The target is an ASCH domain-containing protein from Clostridium.

Target sequence: MEKPILFNTEMVQAILEGRKTQTRRIIKNKYENADIQWFRNKYGTRLVYMQNDVEEPIKNPDGTTSHKLRAMEEIKEPYEIGDILYVRETWMIQSMKNFDKKVKFLYKAEPNKELNEVSLTSERYEDLIKYFCKNGWQPSLFMPKTAARIFLKVVGVRAEKLQALDYEEAIREGIKAGYDGWTSVFKDLWDSTVNKKDIDMYGWNSNPWVWVIEFEKIEKC

Starting nanobody, numbered sequentially like the target: QVQLQESGGGSVQAGGSLTLSCAASGYTEGIILMGWFRQAPGKENEGVAAILLESDEETYADSVKGRFTISRDNAKDTVYLRMNSLKPEDTAIYYCASERESKKRNGPKIYWGQGTQVTVSS

Backbone model:
């Protein structure tokens, strides 16, 4: 199954150059009163939302205390090892040929590269007309799958706190930095991708939980 | 195969707020993305906000960043667009859009709602 993944132009360039082989994606806490934490039992270790029930601990007659049962929900990985991802990147339509239902795409990461012409069904061609814009580059969010040209195979998935990232992993995230000062470079990159309203919760300084997705670029026929 | 129903549109004064909702029904298994587009009179479609359902990753158009927030309710296959600090240029018909994974050769089809009008007066 092929799943979409979004990258900004610099990160697409890092992928194309072979520098970027990891990406970190925020694990959002979907409950106001829950913690994200590891849970271990006889069946293994998994990441969970653990709801903190705020009811008072119960004092037993023997002087011990009992806690109300806490609600728990496993946090599902967004991708699995072996998944094929198609990259959505900043794009535009260069030309459309209505008679043939053919389209040429441009990509901001390689704006001067001659690109293959894509033949479309009438249905997809009509859908694509809605994306045509005279004013240039379109956001990656709205790139149709038919325009996708970069495919990645997921080779690793793990969860960790954001600041567990080290220098070698920061390089594999695609930053250009020397050993001195790389943290500041990565912090600026990370914080630039976080909505201003969310910076206190998901910015670098808050050290949020993230999925670490390891991938390799593949050739797709 | 997928039906999208928008609600929550209306008229507000500049600086006001509205929340749009979009409920998906029908064969909703395999929906990978839900989001919002808008079309102002005489203008081309503009993508506004979207969320990837597997990763909960959100994306916004630059024109609405910091003012609009997309969110979802997993239990109901519903997404919301909270629009704050509304400006007259936000006046448009807002369309819910959903991308469902397709096993057919031509890749995923995009499904569109009927649209809901948002009018922001100065």
């Amino acid at each position: 199954m092929e799943k979409p993944i979004l990258f900004n132009t610099e990160m697409v360039q890092a992928i194309l150059e072979g520098r970027k082989t990891q990406t970190r994606r925020i694990i959002k806490n979907k409950y106001e009163n829950a913690d994200i934490q590891w849970f271990r039992n006889k069946y293994g270790t998994r990441l969970v939302y653990m709801q903190n029930d705020v009811e008072e601990p119960i004092k037993n007659p023997d002087g011990t205390t009992s806690h109300k049962l806490r609600a728990m929900e496993e946090i599902k990985e967004p991708y699995e090892i072996g998944d094929i991802l198609y990259v959505r990147e900043t794009w535009m339509i260069q030309s459309m040929k209505n008679f043939d239902k053919k389209v040429k795409f441009l990509y901001k990461a390689e704006p001067n590269k001659e690109l293959n012409e894509v033949s479309l069904t009438s249905e997809r061609y009509e859908d694509l007309i809605k994306y045509f814009c005279k004013n240039g580059w379109q956001p990656s969010l709205f790139m149709p799958k038919t325009a996708a040209r970069i495919f990645l195979k997921v080779v690793g998935v793990r969860a960790e706190k954001l600041q567990a990232l080290d220098y070698e992993e920061a390089i594999r995230e695609g930053i250009k930095a020397g050993y001195d000062g790389w943290t500041s470079v990565f912090k600026d990159l990370w914080d630039s991708t976080v909505n201003k309203k969310d910076i206190d919760m998901y910015g670098w300084n808050s050290n949020p939980w993230v999925w670490v997705i390891e991938f390799e670029k593949i050739e797709k026929c | 195969q997928v039906q999208l129903q928008e609600s929550g549109g209306g008229s507000v004064q500049a600086g006001g707020s509205l929340t749009l909702s979009c409920a998906a029904s029908g064969y909703t298994e395999g929906i990978i993305l839900m989001g919002w587009f808008r079309q102002a009179p005489g203008k081309e479609n503009e993508g506004v906000a979207a969320i990837l359902l597997e990763s909960d990753e959100e994306t916004y158009a630059d024109s609405v960043k910091g003012r609009f927030t997309i969110s979802r309710d997993n239990a109901k296959d519903t997404v919301y667009l909270r629009m704050n600090s509304l400006k007259p240029e936000d006046t448009a018909i807002y369309y819910c859009a959903s991308e469902r994974e397709s096993k057919k050769r031509n890749g995923p089809k995009i499904y569109w709602g009927q649209g809901t009008q948002v009018t922001v007066s100065s």

All structures here are computed, so every effect on binding is a prediction rather than a measurement.

The first design, Glu99→Gln/Asn106→Trp, sends predicted affinity down sharply. In the starting CDR3, Glu99 forms a salt bridge with target Arg88, and Asn106 makes a backbone hydrogen bond to target Arg124. The variant cannot be placed reliably on the target. Either the lost charge or the bulky indole could be responsible, and the starting nanobody remains the running best.

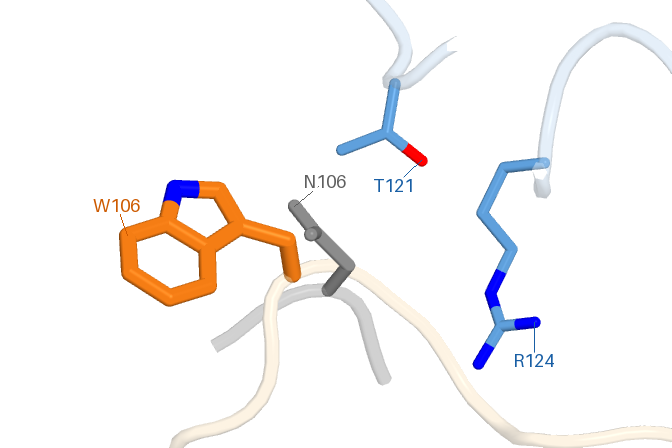
Asn106→Trp is overlaid on the earlier pose near target Thr121 and Arg124, with the old side chain gray, the new one orange and target residues blue. Only one of the repeated predictions is pictured each time, with dashes for its possible hydrogen bonds; the description keeps to bonds found in a majority of the models.

With Asp56→Glu/Pro108→Glu, predicted affinity rises. Position 56 in CDR2 has no lasting contact as either residue. In CDR3, Pro108 rests against target Lys145 and hydrogen-bonds through its backbone to target Arg124. Glu108 instead forms a salt bridge with Arg124, touches Pro144 and hydrogen-bonds to the Lys145 backbone. An acid suits this basic patch, making it the likelier contributor, though the pair is not separated. Both substitutions enter the running best.

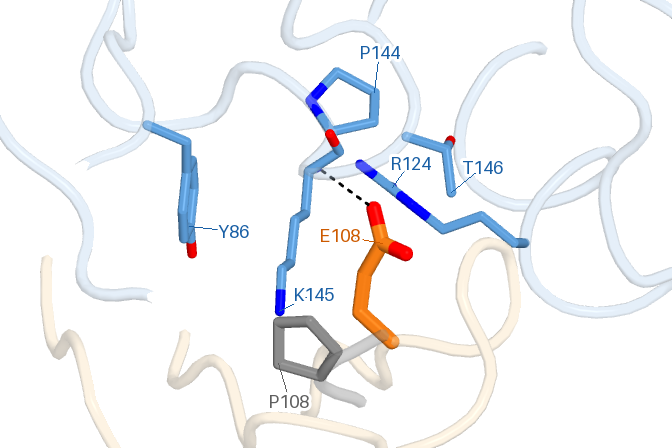
Pro108→Glu is shown with target Arg124, Pro144 and Lys145.

Glu57→Ser leaves predicted affinity essentially unchanged. Glu57 in CDR2 lies against target Leu6 and forms a salt bridge with target Arg25, which the short serine only grazes. The bridge seems to add little overall, perhaps because pairing charges costs them favorable interactions with water. The running best keeps Glu57.

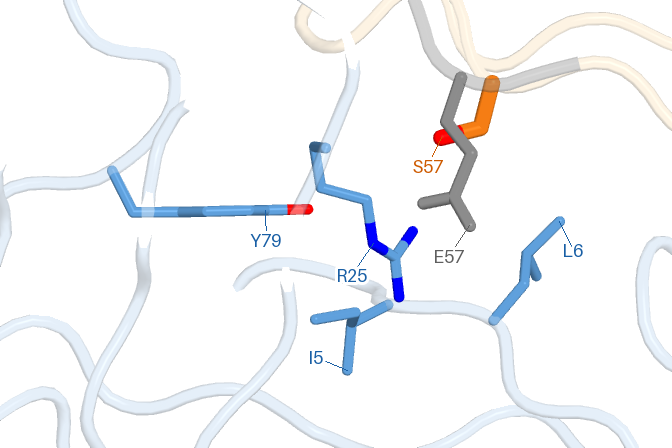
Glu57→Ser is shown near target Leu6, Arg25 and Tyr79.

Predicted affinity rises with Leu33→Phe/Ser55→Thr. Leu33 in CDR1 touches target Phe142, while the larger Phe33 reaches both Leu141 and Phe142. In CDR2, Ser55 sits against target Tyr79, whereas Thr55 only brushes Pro78 and Tyr79. Fuller coverage of the hydrophobic pair by the ring is a plausible explanation, although threonine may also contribute. Both are carried forward.

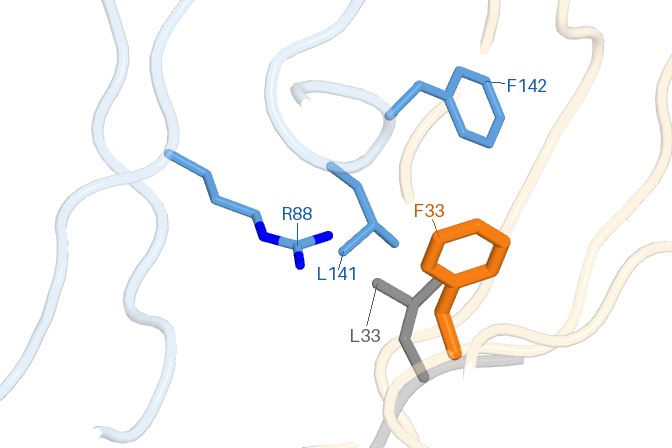
Leu33→Phe is shown with target Arg88, Leu141 and Phe142.

For Ala50→Gly/Lys104→Phe, predicted affinity falls. The methyl group of Ala50 in CDR2 meets target Leu141 and Phe142, and glycine keeps only a faint contact with Leu141. Neither lysine nor phenylalanine at CDR3 position 104 engages the target consistently. Removing the methyl may leave a gap and loosen the backbone, but an indirect effect of Phe104 is also possible. Neither substitution is kept.

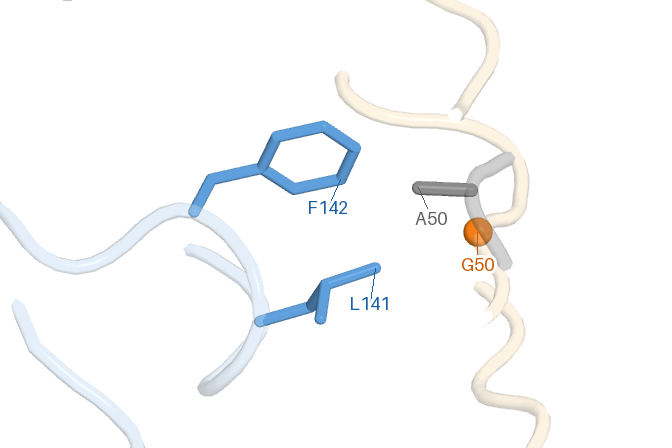
Ala50→Gly is shown beside target Leu141 and Phe142.

Phe33→Arg causes a steep fall in predicted affinity. The ring covering target Leu141 and Phe142 is gone, and no dependable binding arrangement emerges. Arginine would bring a positive charge onto a nonpolar surface near target Arg88, which is probably costly. Phe33 stays.

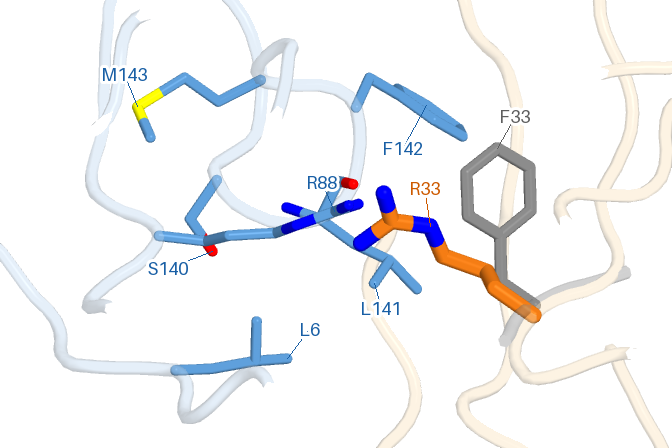
Phe33→Arg is overlaid on the earlier pose near target Arg88, Leu141 and Phe142.

Predicted affinity falls with Arg105→Phe. Arg105 in CDR3 has no persistent partner, and the phenylalanine merely skims target Glu123. Elsewhere, the nanobody's framework Trp112 loses contact with target Asp127 and Phe132. The local contacts do not explain the fall, though an altered loop shape might. Arg105 is retained.

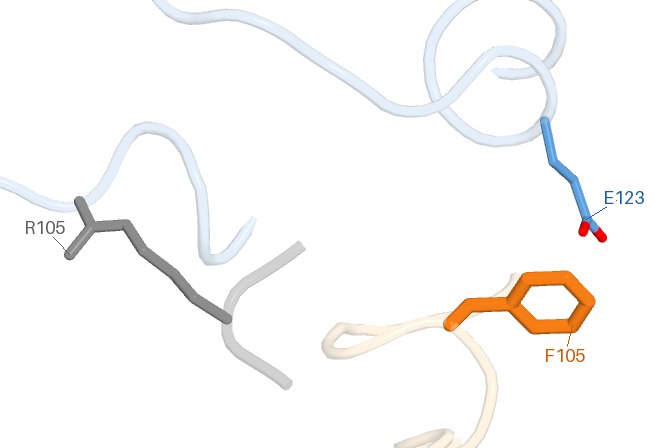
Arg105→Phe is shown near target Glu123, with the earlier binder overlaid on the new pose.

Under Phe33→Leu/Glu108→Leu, predicted affinity falls a long way. Leu33 still reaches target Leu141 but lets go of Phe142. Leu108 can form neither the salt bridge to target Arg124 nor the side-chain hydrogen bond to the Lys145 backbone, and it hardly meets either residue. Two separate parts of the interface lose contacts together, so their shares of the fall are unknown. The running best is unchanged.

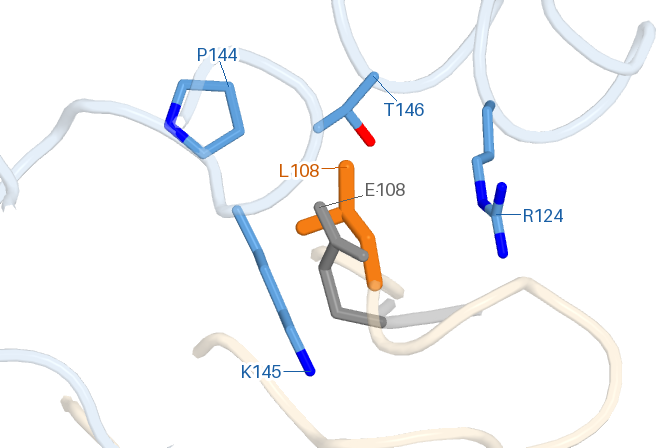
Glu108→Leu is shown with target Arg124, Pro144 and Lys145.

Glu108→Asp lowers predicted affinity. Aspartate keeps the negative charge but is one methylene shorter. It loses both the salt bridge and the hydrogen bond, leaving only marginal contact with target Arg124 and Lys145. This single substitution suggests that the site needs reach as well as charge, and Glu108 stays.

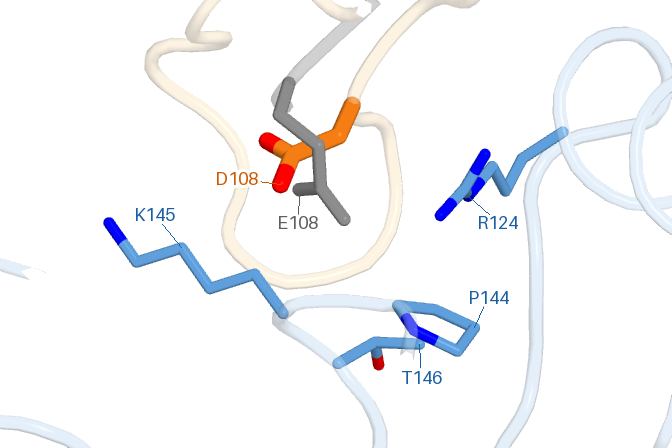
Glu108→Asp is shown with target Arg124, Lys145 and Thr146.

A large fall in predicted affinity follows Ile32→Trp/Arg105→Ala. Ile32 in CDR1 lightly touches target Pro4, Tyr86 and Arg88, while Trp32 presses against Pro4, Arg88 and Leu141. Ala105 brushes target Lys145 and Thr146, where arginine had no firm contact. These added contacts do not account for the result. Tryptophan may crowd the interface, or Arg105 may support its loop, since both designs that replace it fare worse. Both substitutions are dropped.

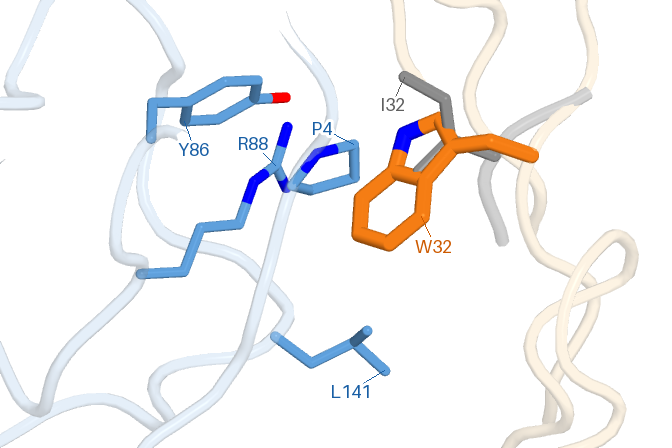
Ile32→Trp is shown among target Pro4, Tyr86, Arg88 and Leu141.

With Leu52→Arg, predicted affinity falls heavily. Leu52 in CDR2 nestles against target Leu6 and Leu141, and the arginine variant has no trustworthy modeled placement. As at position 33, the likely problem is a charge forced against hydrophobic side chains. The running best keeps Leu52.

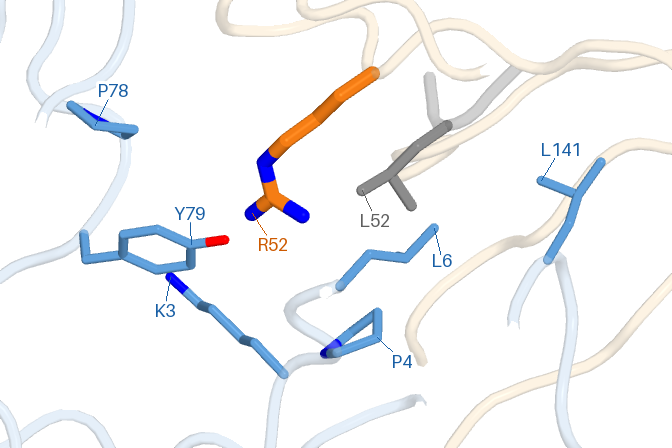
Leu52→Arg is shown near target Pro4, Leu6 and Leu141.

Phe33→Leu/Ile110→Tyr brings a fall in predicted affinity. Leu33 again holds target Leu141 without Phe142. In CDR3, Ile110 contacts target Arg124 and Phe132, whereas Tyr110 gains a hydrogen bond to Arg124 but leaves Phe132. The nanobody's Trp112 also loses its contacts with target Asp127 and Phe132. The new hydrogen bond apparently cannot offset these losses, though neither substitution can be blamed alone. Neither is carried forward.

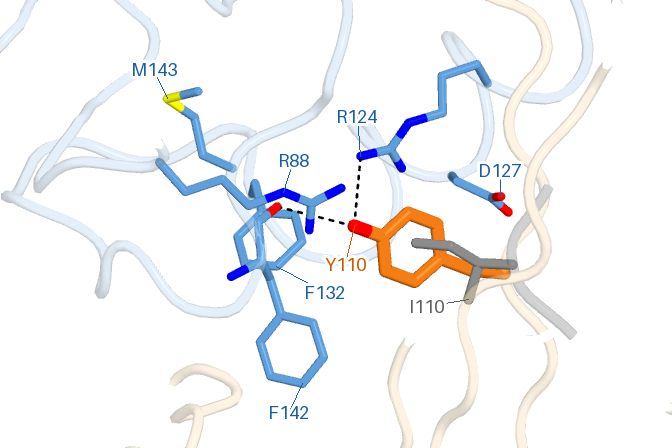
Ile110→Tyr is shown with target Arg124, Asp127 and Phe132.

Predicted affinity falls with Ile51→Val. Both residues at this CDR2 position make only glancing contact with target Leu141, so the interface offers no clear explanation. The extra carbon of isoleucine may help support the loop from within the nanobody. Ile51 remains.

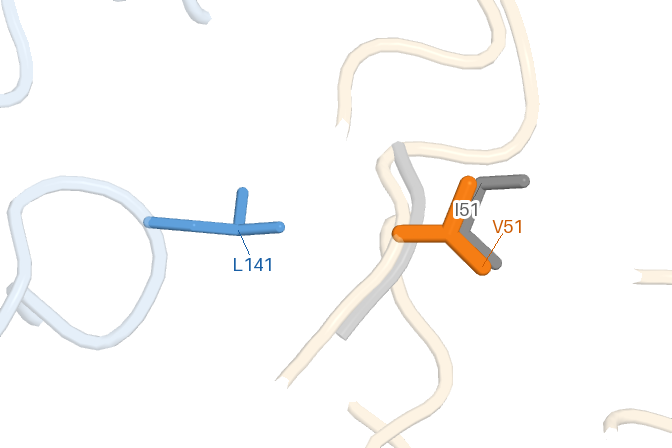
Ile51→Val is shown near target Leu141.

Leu52→Phe raises predicted affinity. Phenylalanine preserves the leucine's contacts with target Leu6 and Leu141 and extends to Pro4. Nearby, the nanobody's Glu54 comes to rest against target Tyr79, while framework Glu44 and Asn45 shift from target Cys133 toward Lys134 and Asn135. Taken with the arginine result, this suggests a site that favors a broad nonpolar side chain. Phe52 joins the running best.

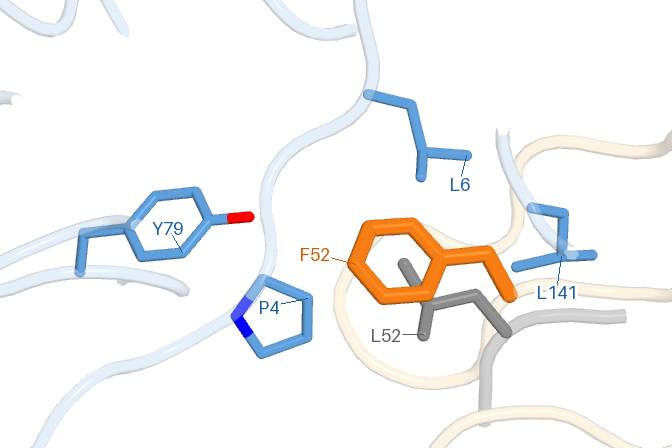
Leu52→Phe is shown with target Pro4, Leu6, Tyr79 and Leu141.

The best design overall carries Leu33→Phe/Leu52→Phe/Ser55→Thr/Asp56→Glu/Pro108→Glu. Its predicted affinity is far above that of the starting nanobody, and its interface is modeled with confidence.

Final sequence: QVQLQESGGGSVQAGGSLTLSCAASGYTEGIIFMGWFRQAPGKENEGVAAIFLETEEETYADSVKGRFTISRDNAKDTVYLRMNSLKPEDTAIYYCASERESKKRNGEKIYWGQGTQVTVSS

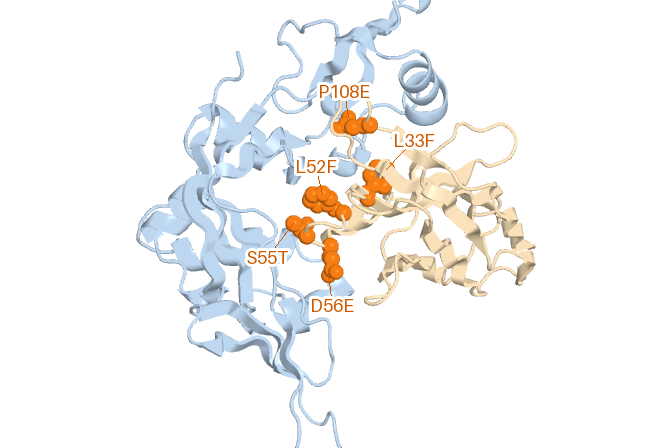
The final complex is shown with the target pale blue, the binder pale orange and the side chains that differ from the start as orange spheres.

The predictions favor a binder that covers the target's hydrophobic surface at Pro4, Leu6, Leu141 and Phe142. Phenylalanines at binder positions 33 and 52 do this best among the residues tried, with Ala50 alongside and Ile51 retained. Binder Phe37, Ile110 and Trp112 extend the nonpolar contact across the target's Tyr131 and Phe132 region.

Around this core, the predictions favor acids facing basic target residues. Binder position 108 prefers the reach of glutamate, which keeps its hydrogen bond to the target Lys145 backbone in the final model, although the Arg124 salt bridge is no longer evident. Binder Glu99 pairs with target Arg88, Glu58 with Lys28 and Lys197, and Glu44 with Lys134, while binder Lys109 meets target Glu123. None of those pairs is tested alone, and the dispensable bridge from binder Glu57 shows that a pairing need not add predicted affinity.

The predictions argue against arginine at binder positions 33 and 52, and against shortening Glu108 or Ile51. They also advise caution in replacing Arg105 or introducing tryptophan at 32 or 106, though those tryptophans appear only alongside other substitutions.